Side-chain swaps in an antibody Fv against a Bacteroidota ferredoxin

The target, ferredoxin from Bacteroidota (possibly a single domain of it): MIHITVEDRTGSVETIEIPEDINLSLMEVLKASEYNILATCGGMALCATCHVEVLSGMERLHEASDDELNMLDTLPDADENSRLACQIRLNEQLDGLHIKIKGSLD

The starting Fv: VH: QVQLVQSGAEVKKPGSSVKVSCKASGYTFTEYSINWVRQAPGQGLEYLGIINNFTLKTNYNEKFKGRVTITADKSTSTAYMELSSLRSEDTAVYYCARKPIIQTPKLIGIDVWGQGTMVTVSS VL: DVVMTQSPLSLPVTLGQPASISCRSSQSLVNILGWTRLYWFQQRPGQSPRRLIYQASIRDSGVPDRFSGSGSGTDFTLKISRVEAEDVGVYYCMQDIQLPYTFGQGTKLEIK

Structure prediction before any mutation:
Amino acid sequence: MIHITVEDRTGSVETIEIPEDINLSLMEVLKASEYNILATCGGMALCATCHVEVLSGMERLHEASDDELNMLDTLPDADENSRLACQIRLNEQLDGLHIKIKGSLD
Amino acid sequence: QVQLVQSGAEVKKPGSSVKVSCKASGYTFTEYSINWVRQAPGQGLEYLGIINNFTLKTNYNEKFKGRVTITADKSTSTAYMELSSLRSEDTAVYYCARKPIIQTPKLIGIDVWGQGTMVTVSS
Amino acid sequence: DVVMTQSPLSLPVTLGQPASISCRSSQSLVNILGWTRLYWFQQRPGQSPRRLIYQASIRDSGVPDRFSGSGSGTDFTLKISRVEAEDVGVYYCMQDIQLPYTFGQGTKLEIK
Repeated sequence: MIHITVEDRTGSVETIEIPEDINLSLMEVLKASEYNILATCGGMALCATCHVEVLSGMERLHEASDDELNMLDTLPDADENSRLACQIRLNEQLDGLHIKIKGSLD
Repeated sequence: QVQLVQSGAEVKKPGSSVKVSCKASGYTFTEYSINWVRQAPGQGLEYLGIINNFTLKTNYNEKFKGRVTITADKSTSTAYMELSSLRSEDTAVYYCARKPIIQTPKLIGIDVWGQGTMVTVSS
Repeated sequence: DVVMTQSPLSLPVTLGQPASISCRSSQSLVNILGWTRLYWFQQRPGQSPRRLIYQASIRDSGVPDRFSGSGSGTDFTLKISRVEAEDVGVYYCMQDIQLPYTFGQGTKLEIK
């Protein structure tokens, strides 16, 4: 099982439990867990609505692509810990990841 | 509204097989597993196994020793349970029940059951 | 397999009086996240099971507040503060900390 800690927009912090062998992005996991995330790009990765801040575990993520970095650069609240959830595919190495939901609801 | 609707009652002879369907509606089928549980007349609940509707991976209660097969069809949002080499002690109501694949403190455990399917095995 | 043991197996109760059902597990039902993997189901005559309580103590949506769950680790209790006629049925505890998932034997609640 993979365990990820999620802080929502209200400041509520909860941990979610994900099967190891499920090939989902973090965006798909957050939607399936009923977090309020819009993700209008349908996982295509090029919209701001799946913006998350990585509070711990960034060192275990694959580096962001140029396309992801370009999208993040358009976001006024993005920083060095910002990622797009649709670009993060979950695996066993990401157990213990801690993120905060940042993406726009419009 | 979340709903699991099962196929109708069946009467079977010993040595035959039965296949029970469980059609899901009102939620995203591939975000949940389907669990199968049976109840012999006047008896308690007995767990048969589970299918992950996203990966289609299964796990079976060892007590059934390869007699149970659980499958799912994503396109119709339907899970199936087949029990082979039927015996009279397999007479029971068979239930499907859903459980979240991804669990949170509030989205956890078996929460919704089908109406049940009576399977009667008699010679 | 995790063994789930309920008591009593038969529980006759006078309308309006409290009822208490015990469930014990052969091992702790608390996972590494501190989640208690214990559930209570009600099965009314002729019906499928309905979840009452999850995580040992949290009432499901639409469950009357006369139902409460308590306990931790291996020792759990379902209480009904005032039994009503509609509460007749069989009550099951269940664990999902490990496969195969297992149930208690059931407690049949009847009105005296």

The site spans the target's strand residues His3 and Glu14 to Ile18, a loop from Pro19 to Leu24, and a helix from Glu28 to Ser33, followed by Glu34. Binder residues carry the prefix VH or VL, and all others belong to the target. Numbering runs sequentially along each chain, without an antibody scheme. Every structure and binding effect here comes from computation, and none has been measured. Each mutant is made from, and compared with, the best design so far, called the parent.

1. What does tryptophan in place of VH Ile101 do to affinity for the target? It lowers predicted affinity sharply. In the parent, this CDR-H3 isoleucine rests against Pro19, whereas the mutant cannot be placed on the target with confidence. The indole is probably too bulky for the space beside the target's loop. The parent stays as it is.

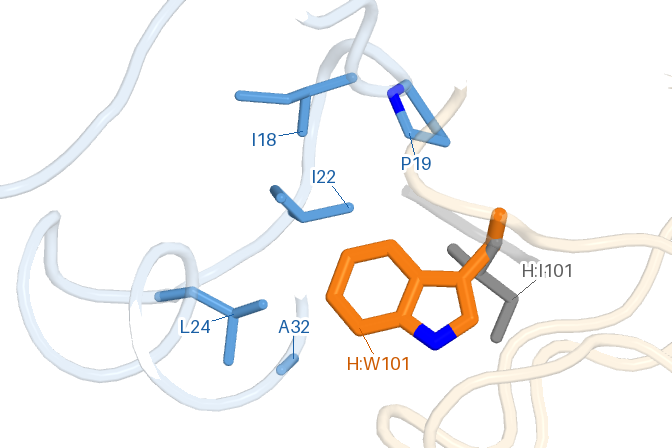
Tryptophan in place of VH Ile101, with the old side chain gray, the new one orange, and target residues including Ile18, Pro19 and Ile22 blue. Here and below, any dashes link polar atoms that lie close in one sampled model; a bond that most other predictions lack is treated as absent in the text.

2. Does glutamate in place of VH Gln103 disrupt association with the target? Yes, association is predicted to weaken, so glutamine stays. This CDR-H3 residue hydrogen-bonds to Glu17 both backbone to backbone and through a side-chain interaction. Glutamate preserves the backbone pairing but gives up the other bond and sets a negative charge near Glu17. Since the shape hardly changes, repulsion and the missing bond are the likely costs.

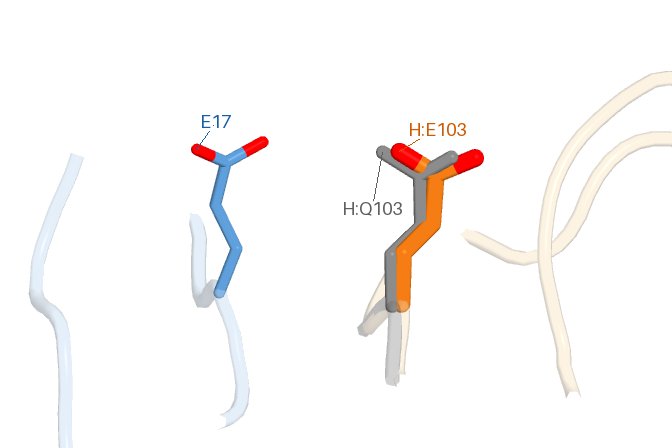
Glutamate in place of VH Gln103, beside target Glu17.

3. Are valine in place of VH Ile102 and glutamine in place of VL Asn31, taken together, harmful or helpful to the complex? They are predicted to be harmful, and neither is kept. The parent's CDR-H3 isoleucine lies against Ile18 and Val29, while its CDR-L1 asparagine only grazes Glu17. No reliable arrangement emerges for the mutant. Valine may be too short to span the hydrophobic patch between strand and helix, but the two swaps cannot be judged separately.

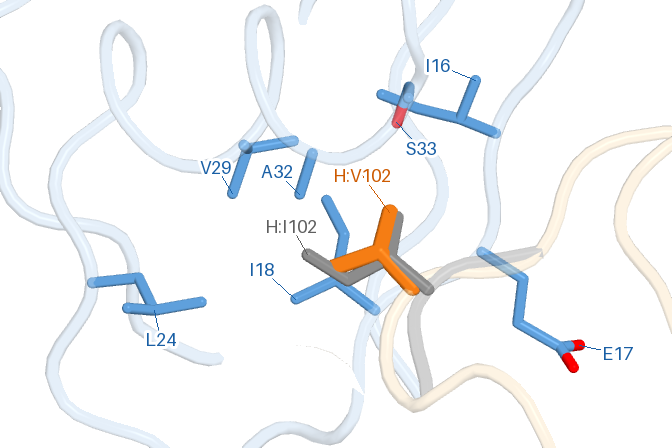
Valine in place of VH Ile102, among target residues including Ile18, Val29 and Ala32.

4. Suppose asparagine goes in place of VL Arg37: does it hurt binding? Yes, predicted binding suffers badly, and arginine is retained. From CDR-L1, the arginine forms a salt bridge with Glu17; with asparagine there, the position of the Fv on the target becomes uncertain. A short, neutral amide presumably lacks both the reach and the charge to partner that carboxylate.

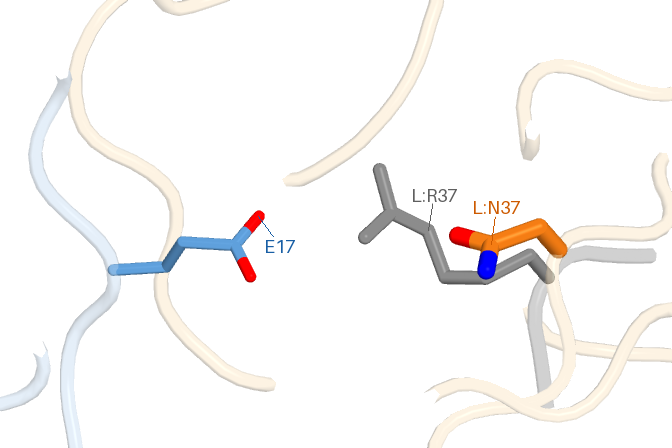
Asparagine in place of VL Arg37, shown with target Glu17.

5. What does leucine in place of VH Ile101 do to affinity? It raises predicted affinity, and this mutant becomes the parent. Isoleucine sits against Pro19, whereas leucine only brushes Pro19 and Glu17. Elsewhere, VH Thr55 gains contact with Asp21 and VL Ile32 loses contact with His3. These changes do not readily explain the gain. Moving the side chain's branch farther from the backbone may let CDR-H3 settle more comfortably.

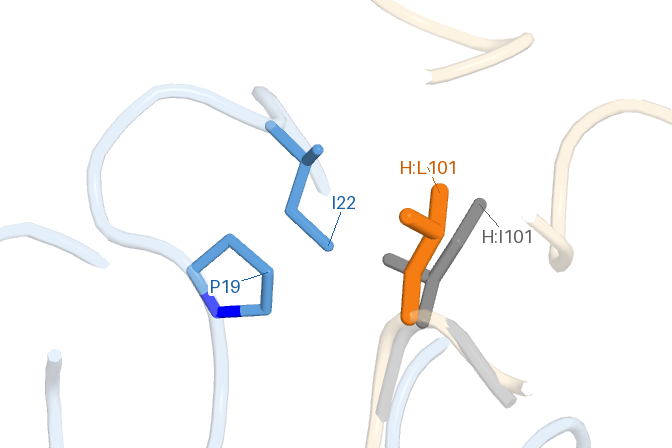
Leucine in place of VH Ile101, near target Pro19 and Ile22.

6. Does arginine in place of VH Ile102 disrupt association? Yes, modelled association is severely disrupted, and the swap is dropped. In the current parent, isoleucine nestles among Ile18, Ile22 and Val29. The mutant yields no trustworthy model of the complex. A long, charged side chain is probably costly here, because it would have to shed water to enter a patch of hydrocarbon.

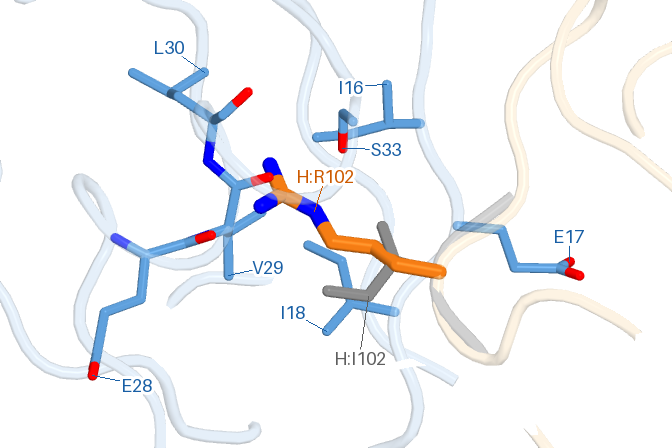
Arginine in place of VH Ile102, overlaid on the parent's pose, with target residues including Ile18, Glu28 and Val29.

7. Is the combination of glutamine in place of VH Phe54 and asparagine in place of VH Ile102 harmful or helpful? It is predicted to be very harmful, so the parent stands. The phenylalanine, in CDR-H2, covers Ile22 and Leu24, and the isoleucine meets Ile18, Ile22 and Val29. With both replaced, the binding geometry is unresolved. Polar amides seem poor partners for this greasy surface, although each swap's share of the loss is unknown.

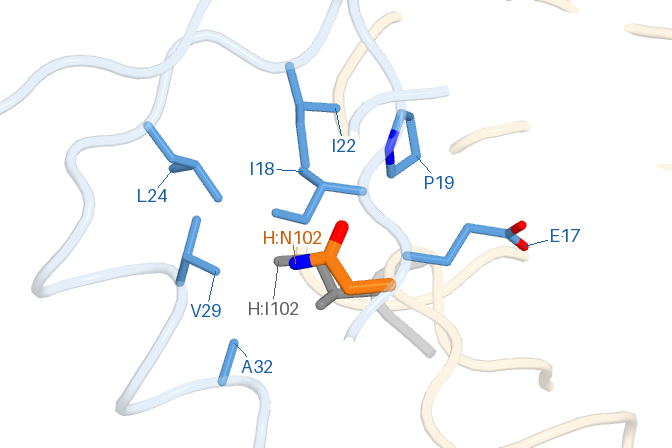
Asparagine in place of VH Ile102, overlaid on the parent's pose, with target residues including Ile18, Ile22 and Val29.

8. If leucine goes in place of VL Trp35 and serine in place of VL Arg37, does binding suffer? Yes, computed binding falls steeply, and both swaps are discarded. The parent's tryptophan lies over Thr15 and Glu17, while its arginine pairs with the charge of Glu17. Neither smaller replacement keeps a consistent hold on the target, though VL Ile32 regains His3. The loss of arginine may be enough to account for this, as mutant 4 suggests, so the tryptophan's own worth remains open.

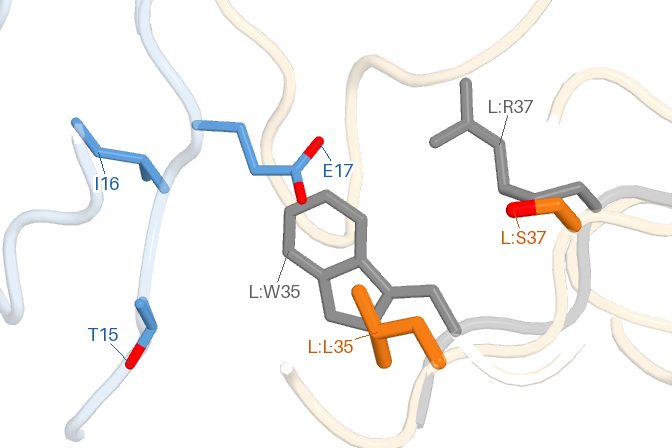
Leucine in place of VL Trp35 and serine in place of VL Arg37, with target Thr15, Ile16 and Glu17.

9. What does tyrosine in place of VH Phe54 do to affinity? It raises modelled affinity, and the swap joins VH Leu101 in the new parent. The ring still covers Ile22 and Leu24, and the residue now also hydrogen-bonds to the backbone of Asn23. The likely benefit is that tyrosine satisfies a polar group at the edge of the patch without giving up hydrophobic contact.

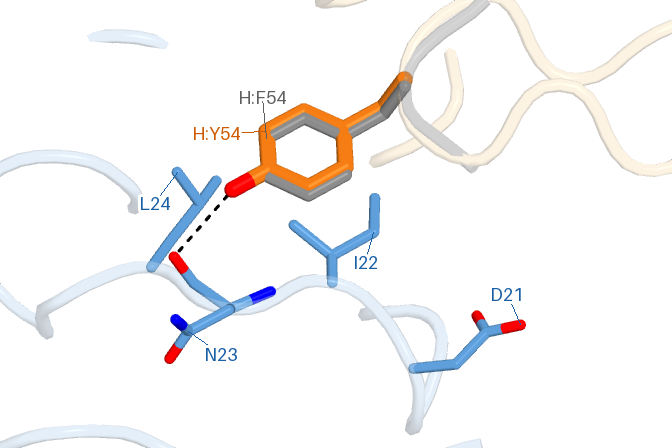
Tyrosine in place of VH Phe54, beside the target loop from Asp21 to Leu24.

10. Does glutamine in place of VH Tyr54 disrupt association? Yes, association is expected to weaken, and tyrosine stays. Glutamine keeps the Ile22 contact and the hydrogen bond to the Asn23 backbone but loses Leu24, while VL Trp35 picks up Ile16. The hydrogen bond alone appears insufficient without a broad ring lying across both hydrophobic side chains.

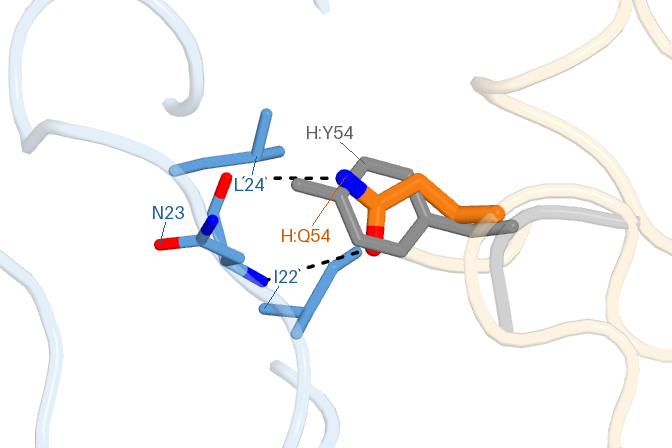
Glutamine in place of VH Tyr54, with target Ile22, Asn23 and Leu24.

11. Is valine in place of VH Leu101 harmful or helpful to the complex? It is harmful in the prediction, so leucine remains. Where leucine only skims Glu17 and Pro19, valine presses against Pro19 and Ile22, and VH Lys57 adds packing against Asp21. The added contacts leave the loss unexplained. Valine and isoleucine both branch next to the backbone and both trail leucine, which suggests that this shape suits the position less well.

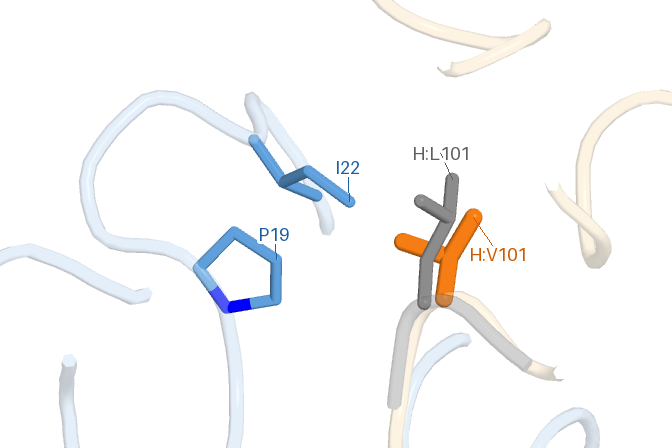
Valine in place of VH Leu101, near target Pro19 and Ile22.

12. Suppose leucine goes in place of VH Ile102: does it hurt binding? Yes, predicted binding suffers greatly, and isoleucine is kept. Leucine still meets Ile18 and Val29 and also reaches Ala32, so the contacts offer no clear reason. The two side chains match in size and are similarly hydrophobic, so the patch may be sensitive to exactly where the branch falls.

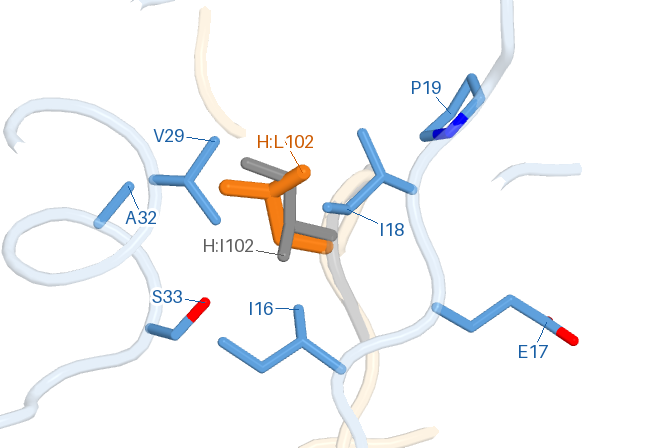
Leucine in place of VH Ile102, among target residues including Ile18, Val29 and Ala32.

13. What does tyrosine in place of VL Leu33 do to affinity? It leaves predicted affinity about the same, and the parent is unchanged. Like leucine, tyrosine at this CDR-L1 position leans on His3 and Thr15, and it adds a hydrogen bond to His3. Meanwhile, the salt bridge between VL Arg37 and Glu17 disappears. The gain and the loss may roughly cancel.

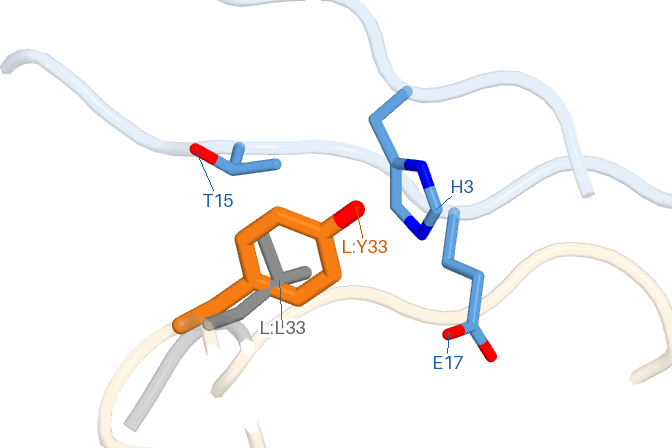
Tyrosine in place of VL Leu33, with target His3, Thr15 and Glu17.

14. Does lysine in place of VH Pro105 disrupt association? No, modelled association is essentially unaffected, and the swap is not carried forward. The CDR-H3 proline rests on Glu14, whereas lysine makes only glancing contact with it and forms no salt bridge despite the opposite charge. VH Tyr54 gains packing against Asn23. The contact with Glu14 seems to contribute little, or to be easily offset.

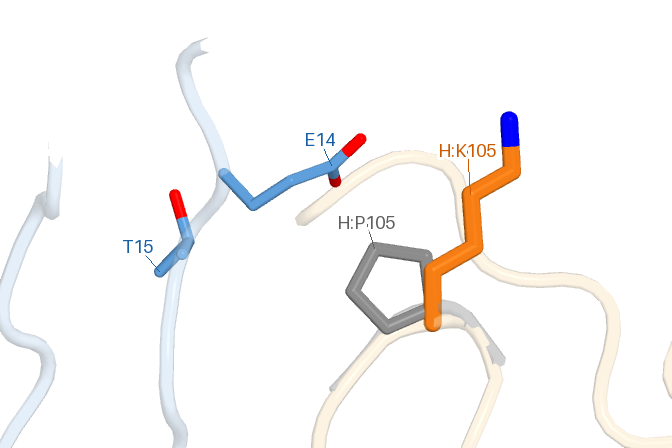
Lysine in place of VH Pro105, near target Glu14 and Thr15.

15. Is threonine in place of VH Tyr54 harmful or helpful? It is computed to harm the complex, so tyrosine is retained. Threonine touches Ile22 but loses both Leu24 and the hydrogen bond to the Asn23 backbone. It is probably too short to span the loop as the aromatic side chain does.

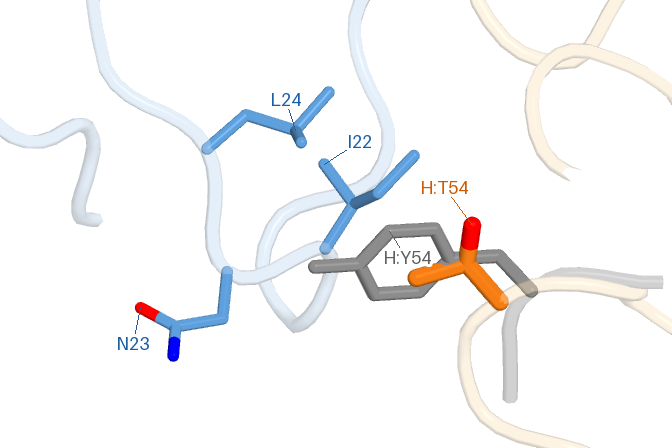
Threonine in place of VH Tyr54, with target Ile22, Asn23 and Leu24.

16. If tryptophan goes in place of VH Glu31 and alanine in place of VH Pro105, does binding suffer? No, predicted binding improves, and both swaps are kept. In CDR-H1, glutamate touches only Ala32, while tryptophan lies against both Lys31 and Ala32 on the target's helix. The alanine gives up proline's contact with Glu14 and finds no lasting partner. VH Tyr54 also gains packing against Asn23, and VH Thr104 loses Ile16. Broader coverage of the helix is a plausible explanation, but neither swap is tested alone, so the credit belongs to the pair.

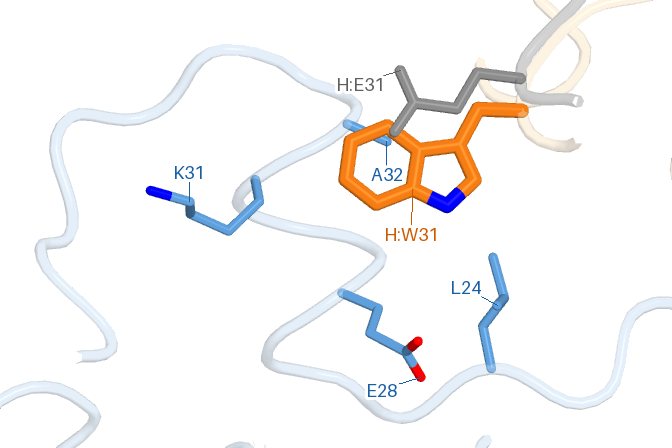
Tryptophan in place of VH Glu31, with target Leu24, Glu28, Lys31 and Ala32.

Mutant 16 is the best design overall and is predicted to bind far better than the starting Fv. It carries VH Trp31, VH Tyr54, VH Leu101 and VH Ala105, with VL unchanged, and its interface is modelled with confidence.

Its sequence: VH: QVQLVQSGAEVKKPGSSVKVSCKASGYTFTWYSINWVRQAPGQGLEYLGIINNYTLKTNYNEKFKGRVTITADKSTSTAYMELSSLRSEDTAVYYCARKPLIQTAKLIGIDVWGQGTMVTVSS VL: DVVMTQSPLSLPVTLGQPASISCRSSQSLVNILGWTRLYWFQQRPGQSPRRLIYQASIRDSGVPDRFSGSGSGTDFTLKISRVEAEDVGVYYCMQDIQLPYTFGQGTKLEIK

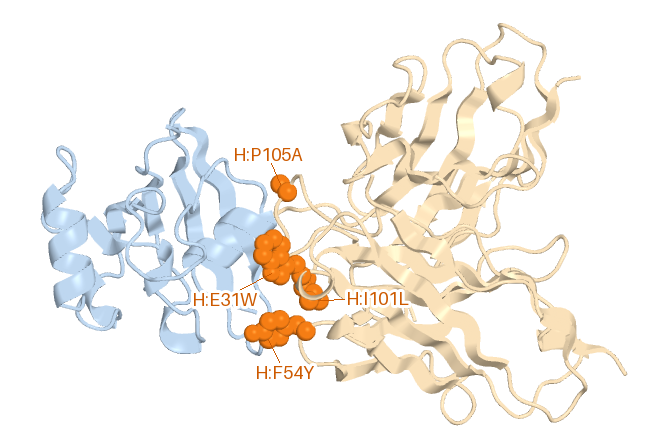
The whole final complex, with the target pale blue, the binder pale orange, and the side chains that differ from the start as orange spheres.

What does this ferredoxin want from a binder? At the hydrophobic patch formed by Ile18 and Val29, the predictions favor VH Ile102 specifically, with even leucine faring much worse. Around Glu17, they favor the positive charge of VL Arg37 and the neutral amide of VH Gln103, whose backbone pairs with the target's strand. The arginine's salt bridge is not seen in every model, including the final one, so it may not be that residue's whole contribution.

Along the target's loop, the predictions favor VH Tyr54, whose ring covers Ile22 and Leu24 while it hydrogen-bonds to the Asn23 backbone, and the medium-sized VH Leu101 near Pro19 and Ile22. VH Trp31 against the helix is favored in combination with VH Ala105. The remaining contacts come from VH Thr55 and VH Lys57 at Asp21, VH Leu107 at Ser33 and Glu34, VL Leu33 at His3 and Thr15, and VL Trp35 at Glu17, though their individual importance is not established. There appears to be latitude at VL position 33, which accepts tyrosine, and at VH position 105, which accepts lysine.

The predictions argue against charged or polar side chains at VH position 102, tryptophan or branching next to the backbone at VH position 101, loss of the ring at VH position 54, a negative charge beside Glu17, and a short, neutral residue at VL position 37. They favor matching shape and charge over simply touching more of the target.